Engineer: The target is a MaoC family dehydratase from Sulfobacillus, possibly just one domain of it, and the binder is a 92-residue minibinder.

Target sequence: MYFEEFRPGTAYTLRPIEVTEQAILQFASVFDPQRIHLDPEFARKGPFGGLIASGYHTLSWVWSRWIEANVLGDESMGGPGLDRVEWLAPVRPGDTLTTVVTITSVRRSKSRPRGIVSMHFEVVNQDGTRVMAYDAAALVRLRPEEEG

Starting binder sequence: MVAVLPLGKDEKSGYIARIYPYQSIEGPMYHVVIAKRVKSKSKKPRYKNLATLDVQVKNFEELVKLLEKVLKKFKLDPEKAKEIAKEIEKLS

The two are predicted to dock like this:
Amino acid sequence: MYFEEFRPGTAYTLRPIEVTEQAILQFASVFDPQRIHLDPEFARKGPFGGLIASGYHTLSWVWSRWIEANVLGDESMGGPGLDRVEWLAPVRPGDTLTTVVTITSVRRSKSRPRGIVSMHFEVVNQDGTRVMAYDAAALVRLRPEEEG
Amino acid sequence: MVAVLPLGKDEKSGYIARIYPYQSIEGPMYHVVIAKRVKSKSKKPRYKNLATLDVQVKNFEELVKLLEKVLKKFKLDPEKAKEIAKEIEKLS
Repeated sequence: MYFEEFRPGTAYTLRPIEVTEQAILQFASVFDPQRIHLDPEFARKGPFGGLIASGYHTLSWVWSRWIEANVLGDESMGGPGLDRVEWLAPVRPGDTLTTVVTITSVRRSKSRPRGIVSMHFEVVNQDGTRVMAYDAAALVRLRPEEEG
Repeated sequence: MVAVLPLGKDEKSGYIARIYPYQSIEGPMYHVVIAKRVKSKSKKPRYKNLATLDVQVKNFEELVKLLEKVLKKFKLDPEKAKEIAKEIEKLS
């Protein structure tokens, strides 16, 4: 979507994430090799009572569902960052995660021919428990001018 | 919004369907989870997911047939497929 198509208050419900033990182990082995994410027996005896996904895994997985929805699409020029990433509850094998992305603001760049779209991500599990929330911004191309 | 539909007499029968509406580039889509209740020490019921599928409501009869095949695979009553399809339609 071009910048001019985004409307504050619009919400997008993303395709759910089915969390599996295999996926948890695979991600953690490369990107977050802590025993609470790699060793089910160790994790079972710890404060979480079982294997949990890395918070970074959940973040990456949710972002992949946002890209899959193709709302930003090819008009996206990357993003300046994330803000207030909160991991609110453990993510476990067998969880189904649902994400709602809300457009919170839009602003034309002062110095570049592009817009800035701010988004809020809210992620809940199958029990309605919040597991993660964060803000992100995207840089988005302006609609090209057309000559009749 | 999630719809939860028991696939037996009650939730103690152990089987449910969960239905998750979501947006796709091809229009409204529905993520369906068939799950079975398992033993848990927690205060909330826990489920093992048996099947997941992503569907559209383009042809009601074809949706029912697809759901019947999934339910039969787990020896569940195929007539529940129409109930799942109606719930999906209600969410659309």

Where do they meet?

Analyst: Mainly along the target's stretch from Tyr12 to Glu18, with Thr96 and Thr98 on another strand and Asn70 in a loop. The binder faces this site with three strands and a loop. All structures and binding outcomes here are computed predictions, not measurements.

Engineer: What does the replacement Y22N do to the starting design?

Analyst: It is predicted to weaken binding greatly. Tyr22, on the binder's second strand, lies against the target's Thr13, Leu14, Arg15 and Pro16. With asparagine there, the complex has no reliable modelled arrangement. A small polar amide probably cannot cover that stretch as a broad aromatic ring does. The starting design remains the parent, the best so far and the basis for the next edit.

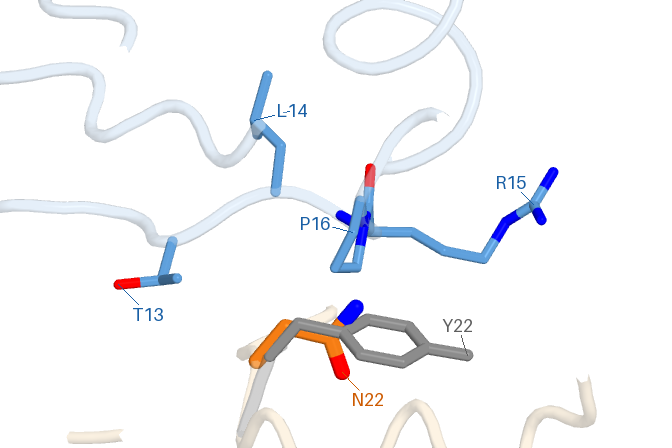
Y22N beside target Thr13, Leu14, Arg15 and Pro16, with the old side chain gray, the new one orange and target residues blue. The close-ups each come from a single predicted structure, whose polar contacts are dashed; the text goes by what most predictions agree on, which may be fewer bonds.

Engineer: How about Y20F+I25W+D54N?

Analyst: Predicted binding is far weaker, so the parent stays. In the parent, the binder's second-strand Tyr20 rests on target Pro16, Thr96 and Thr98, loop residue Ile25 meets Asn70, and fourth-strand Asp54 grazes Arg15. This design removes a hydroxyl, adds a bulky ring and neutralizes a charge all at once. Its placement is uncertain, and no single replacement can be blamed.

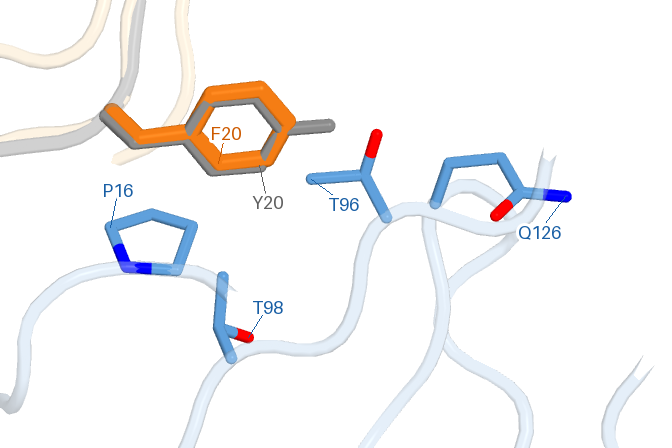
Y20F laid onto the parent's pose, near target Pro16, Thr96, Thr98 and Gln126.

Engineer: And D54R alone?

Analyst: That is expected to weaken binding sharply, and it is dropped. The binder's Asp54 makes only slight contact with target Arg15, yet arginine leaves the design without a dependable docking position. A plausible reason is that an attraction between opposite charges becomes a repulsion. A light contact can still restrict what a position tolerates.

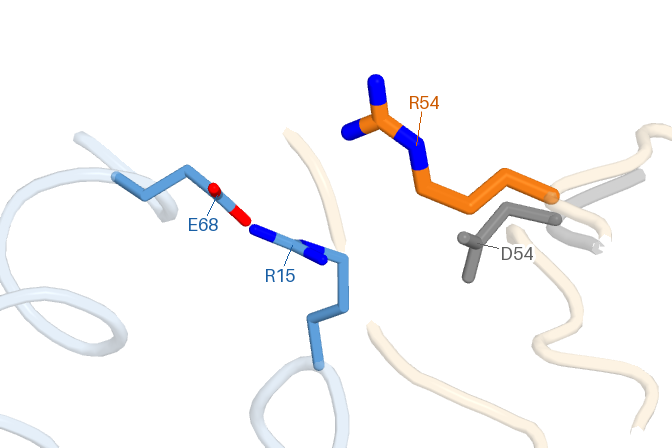
D54R with target Arg15 and Glu68.

Engineer: What happens with Q23F?

Analyst: This replacement is predicted to strengthen binding. Gln23, in the loop after the binder's second strand, leans on target Tyr12 and forms a backbone-to-backbone hydrogen bond with Thr13. Phenylalanine keeps both and also reaches Ala69 and Val71. Its ring probably suits that nonpolar patch better than an amide does, although the binder's Ile25 loosens its contact with Asn70. This design becomes the parent.

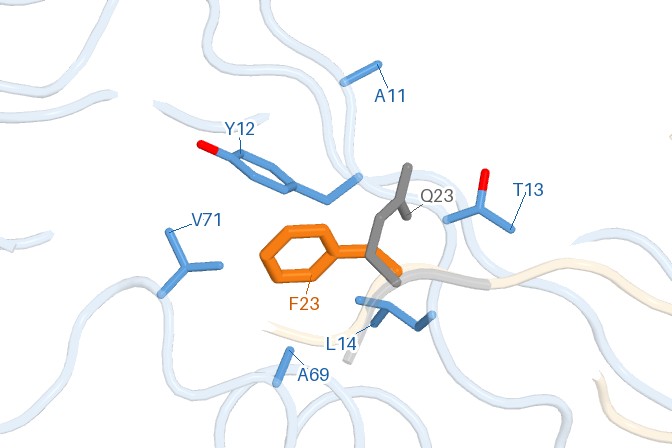
Q23F among target Tyr12, Thr13, Ala69 and Val71.

Engineer: What comes of R18I+Y20H+P21S+Y22R?

Analyst: A large predicted loss of binding, and the parent is unchanged. All four sit on the binder's second strand. Arg18 and Pro21 only skim target Thr96 and Thr13, respectively, but Tyr20 covers Pro16 and Thr96, and Tyr22 spans Thr13 to Pro16. No convincing complex emerges. Trading both tyrosines for more polar residues, including a positive one near target Arg15, is a likely cause, though the effects are not separated.

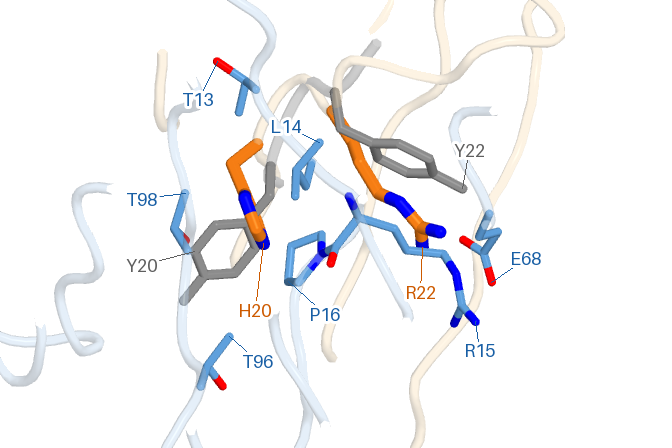
Y22R and Y20H overlaid on the parent's pose, with target Thr13 to Pro16, Thr96 and Thr98.

Engineer: How does F23W+I25Y+H31R+T52Y fare?

Analyst: Modelled binding weakens severely, so none of it is kept. In the parent's loop, Phe23 fits against target Tyr12, Ala69 and Val71, while Ile25 brushes Ala69 and Asn70. On the binder's third strand, His31 contacts Pro16 and hydrogen-bonds to Glu18, which fourth-strand Thr52 also touches. Every replacement is larger, so crowding could explain why the design finds no settled position.

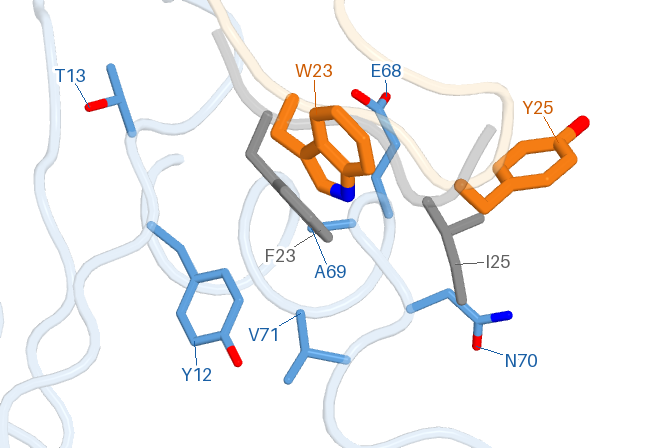
F23W and I25Y superimposed on the parent's pose, near target Tyr12, Ala69, Asn70 and Val71.

Engineer: What about N59D?

Analyst: It is predicted to leave binding about the same. Neither asparagine nor aspartate at this binder loop position makes lasting contact with the target, so the new charge has no obvious partner. Elsewhere, the binder's Arg18 gains a hydrogen bond to target Thr96, without an overall benefit. The parent keeps Asn59.

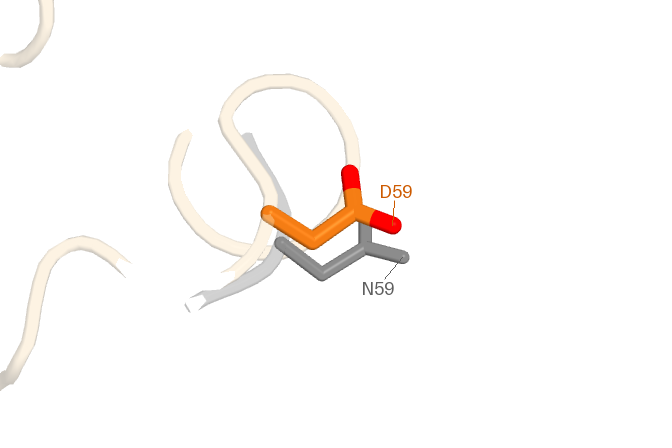
N59D, with no target residue close enough to be drawn.

Engineer: What is the effect of P21Q+Y22L+K44S+T52I?

Analyst: The prediction is much weaker binding, and the design is set aside. The binder's Pro21 and loop residue Lys44 have only glancing contacts, with target Thr13 and Asp127, while Thr52 sits against Glu18. The broadest contact at stake is Tyr22's, along Thr13 to Pro16. Leucine is hydrophobic but lacks a flat ring, which may be why the complex is poorly defined, though the other replacements could contribute.

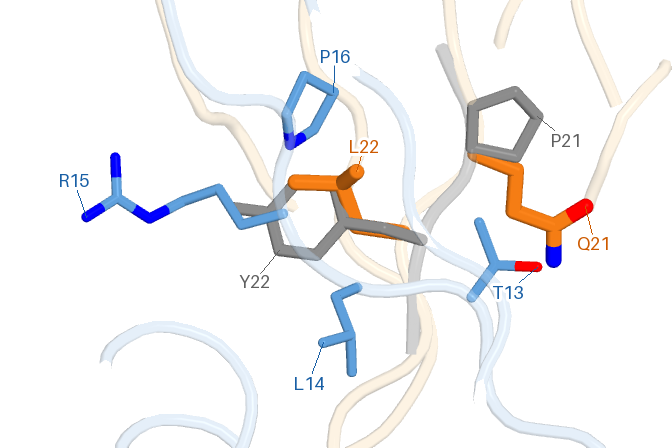
Y22L and P21Q placed on the parent's pose, beside target Thr13 to Pro16.

Engineer: And Y20K+P21N+Y22A+F23M?

Analyst: These are predicted to weaken binding heavily, so the parent stands. The binder loses the rings of Tyr20, Tyr22 and Phe23, which together cover target Tyr12 to Pro16, Ala69, Val71 and Thr96, along with Pro21's slight touch on Thr13. No trustworthy arrangement remains. Presumably a tiny alanine and flexible lysine and methionine cannot rebuild that surface.

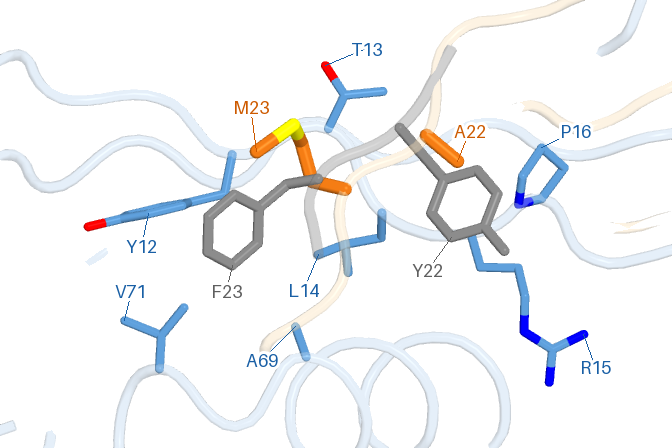
F23M and Y22A laid over the parent's pose, with target Tyr12 to Pro16, Ala69 and Val71.

Engineer: Where does P21K+Y22R+F23H+K44R come out?

Analyst: Far below the parent in predicted binding, and it is not carried forward. The binder's Tyr22 and Phe23 give way to more polar side chains, and the faint contacts of Pro21 with target Thr13 and Lys44 with Asp127 are altered too. The binder's position becomes uncertain. Positive charge near target Arg15 may hurt, and histidine may suit the Tyr12, Ala69 and Val71 patch poorly.

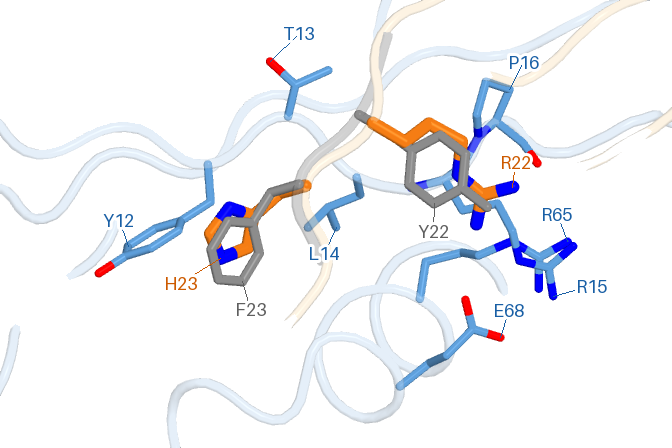
Y22R and F23H set on the parent's pose, near target Tyr12 to Pro16, Arg65 and Glu68.

Engineer: What does Y22L+F23W+K44N give?

Analyst: Binding is predicted to weaken a great deal, leaving the parent in place. Leucine replaces the binder's ring along target Thr13 to Pro16, tryptophan enlarges the one beside Tyr12, Ala69 and Val71, and asparagine replaces the lysine skimming Asp127. The complex cannot be placed with confidence. Every design lacking Tyr22 has fared this way, so this says little about tryptophan itself.

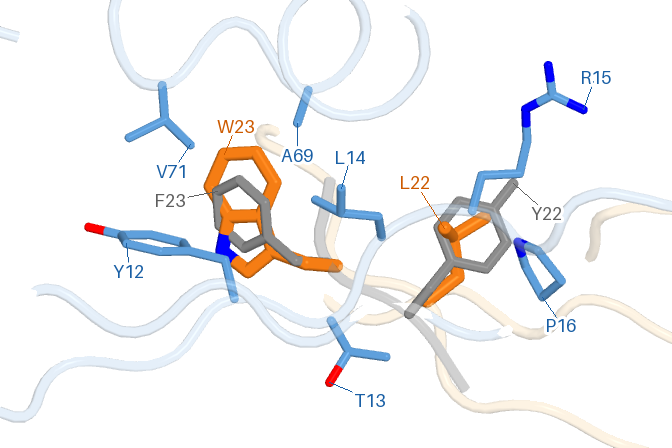
F23W and Y22L with target Tyr12 to Pro16, Ala69 and Val71.

Engineer: How about A3V+K9E+I25R+D77N?

Analyst: Together they are predicted to strengthen binding, making this the new parent. Binder position 3, on the first strand, and loop positions 9 and 77 have no persistent target contact before or after. Ile25 only brushes target Ala69 and Asn70, whereas Arg25 settles against Asn70. A long side chain with hydrogen-bond donors may suit that polar spot, but arginine is not tested alone, so the gain belongs to the set.

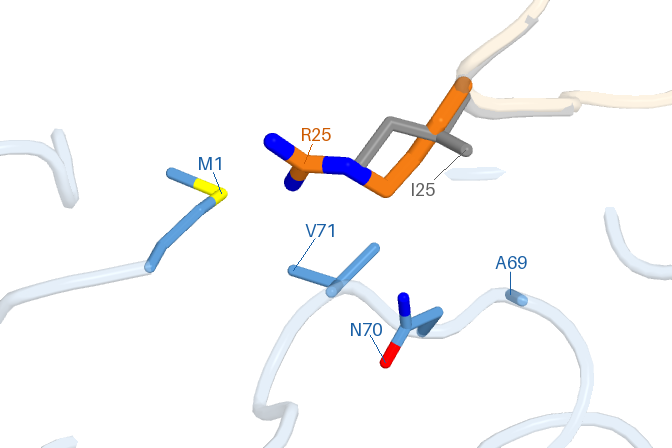
I25R beside target Met1, Ala69, Asn70 and Val71.

Engineer: What follows from F23K+R25I+T52V?

Analyst: Computed binding drops steeply, and the parent is retained. The binder's Lys23 merely grazes target Thr13, losing Phe23's backbone hydrogen bond and its contacts with Tyr12, Ala69 and Val71. Ile25 still meets Asn70 and Val52 still meets Glu18. The binder's Tyr20 gains contact with Thr98, but its Asn49 loses hydrogen bonds to Thr96 and the backbone of Gly94. A charge at the nonpolar patch is a reasonable suspect, though not an isolated one.

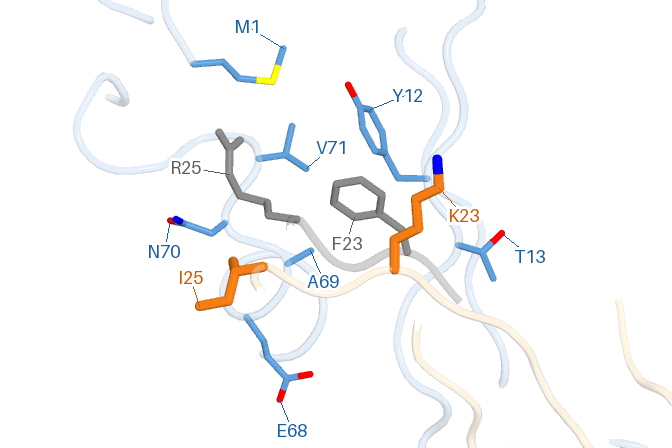
F23K and R25I near target Tyr12, Thr13, Ala69, Asn70 and Val71.

Engineer: And F23Q+R25P+K43P+T52A?

Analyst: Little change in binding is predicted, so the parent stays. The binder's Gln23 gives up target Ala69 and Val71 but keeps Tyr12 and the backbone bond to Thr13, and adds another hydrogen bond to Thr13's backbone. Pro25 rests on Ala69 instead of Asn70, Ala52 still touches Glu18, and Tyr20 picks up Thr98. Loop position 43 has no steady contact either way. These gains may offset the lost ring, so phenylalanine is not indispensable.

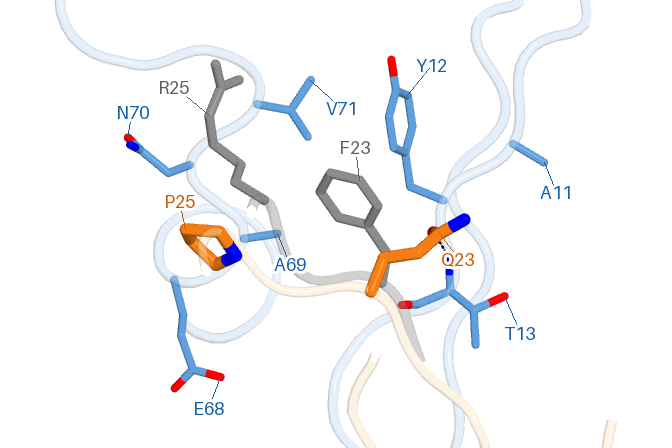
F23Q and R25P with target Tyr12, Thr13, Ala69, Asn70 and Val71.

Engineer: What does V38I+T52A+V57A do?

Analyst: This design is predicted to strengthen binding and takes over as parent. Binder loop positions 38 and 57 make no sustained target contact with either side chain. Ala52 lies against target Glu18, as threonine does. The smaller residue might leave Glu18 more room, but T52A also appears in the preceding design, which shows no net gain. The contacts do not explain the improvement.

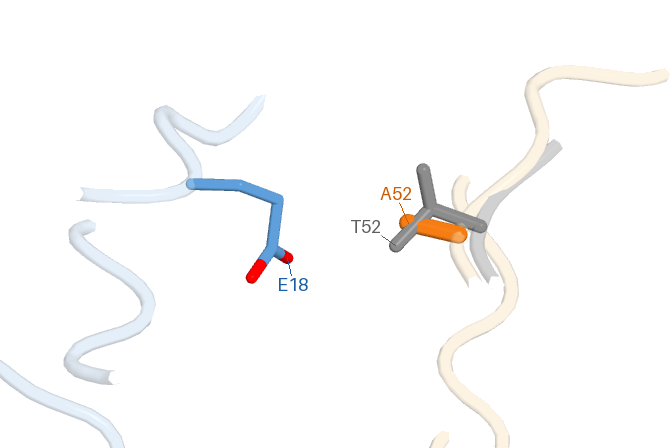
T52A next to target Glu18.

Engineer: What about R46V?

Analyst: Predicted binding is essentially unchanged. Neither arginine nor valine in this binder loop holds a contact with the target, which probably explains why losing the charge matters so little. Arg46 stays.

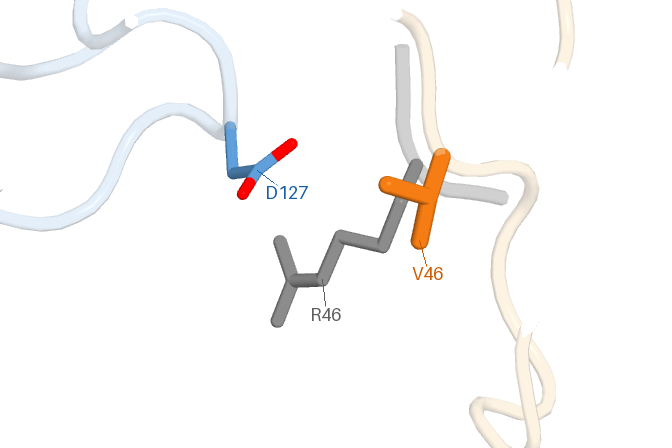
R46V with target Asp127.

Engineer: Which design is best overall?

Analyst: The one carrying A3V+K9E+Q23F+I25R+V38I+T52A+V57A+D77N. Its predicted binding is far stronger than the starting design's, and its interface is modelled with confidence.

Final binder sequence: MVVVLPLGEDEKSGYIARIYPYFSREGPMYHVVIAKRIKSKSKKPRYKNLAALDVQAKNFEELVKLLEKVLKKFKLNPEKAKEIAKEIEKLS

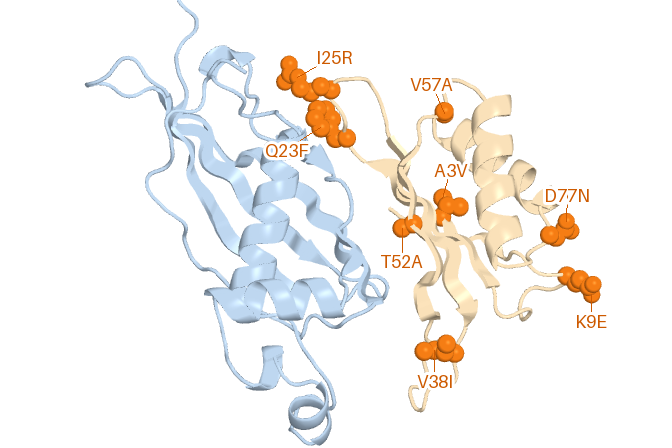
The whole final complex, with the target pale blue, the binder pale orange and side chains that differ from the start as orange spheres.

Engineer: So what does this target want from a binder?

Analyst: The predictions favor aromatic cover along its Tyr12 to Pro16 stretch. That means binder Tyr22 across Thr13 to Pro16, Tyr20 against Pro16, Thr96 and Thr98, and Phe23 on Tyr12, Ala69 and Val71, with its backbone bonded to Thr13. Glutamine is workable at 23, but phenylalanine does better in the direct comparison.

Polar partners surround these rings in the final model. The binder's His31 and Asn49 hydrogen-bond to target Glu18, with small Ala52 alongside, and Asn49 also bonds to Thr96 and the Gly94 backbone. Binder Arg25 bonds to the Asn70 backbone, and Asp54 forms a salt bridge with Arg15.

The predictions argue most directly against giving up Tyr22 or putting arginine at 54, facing the target's Arg15. Less certainly, since those replacements come in groups, they disfavor lysine at 23 and enlarging several interface side chains at once.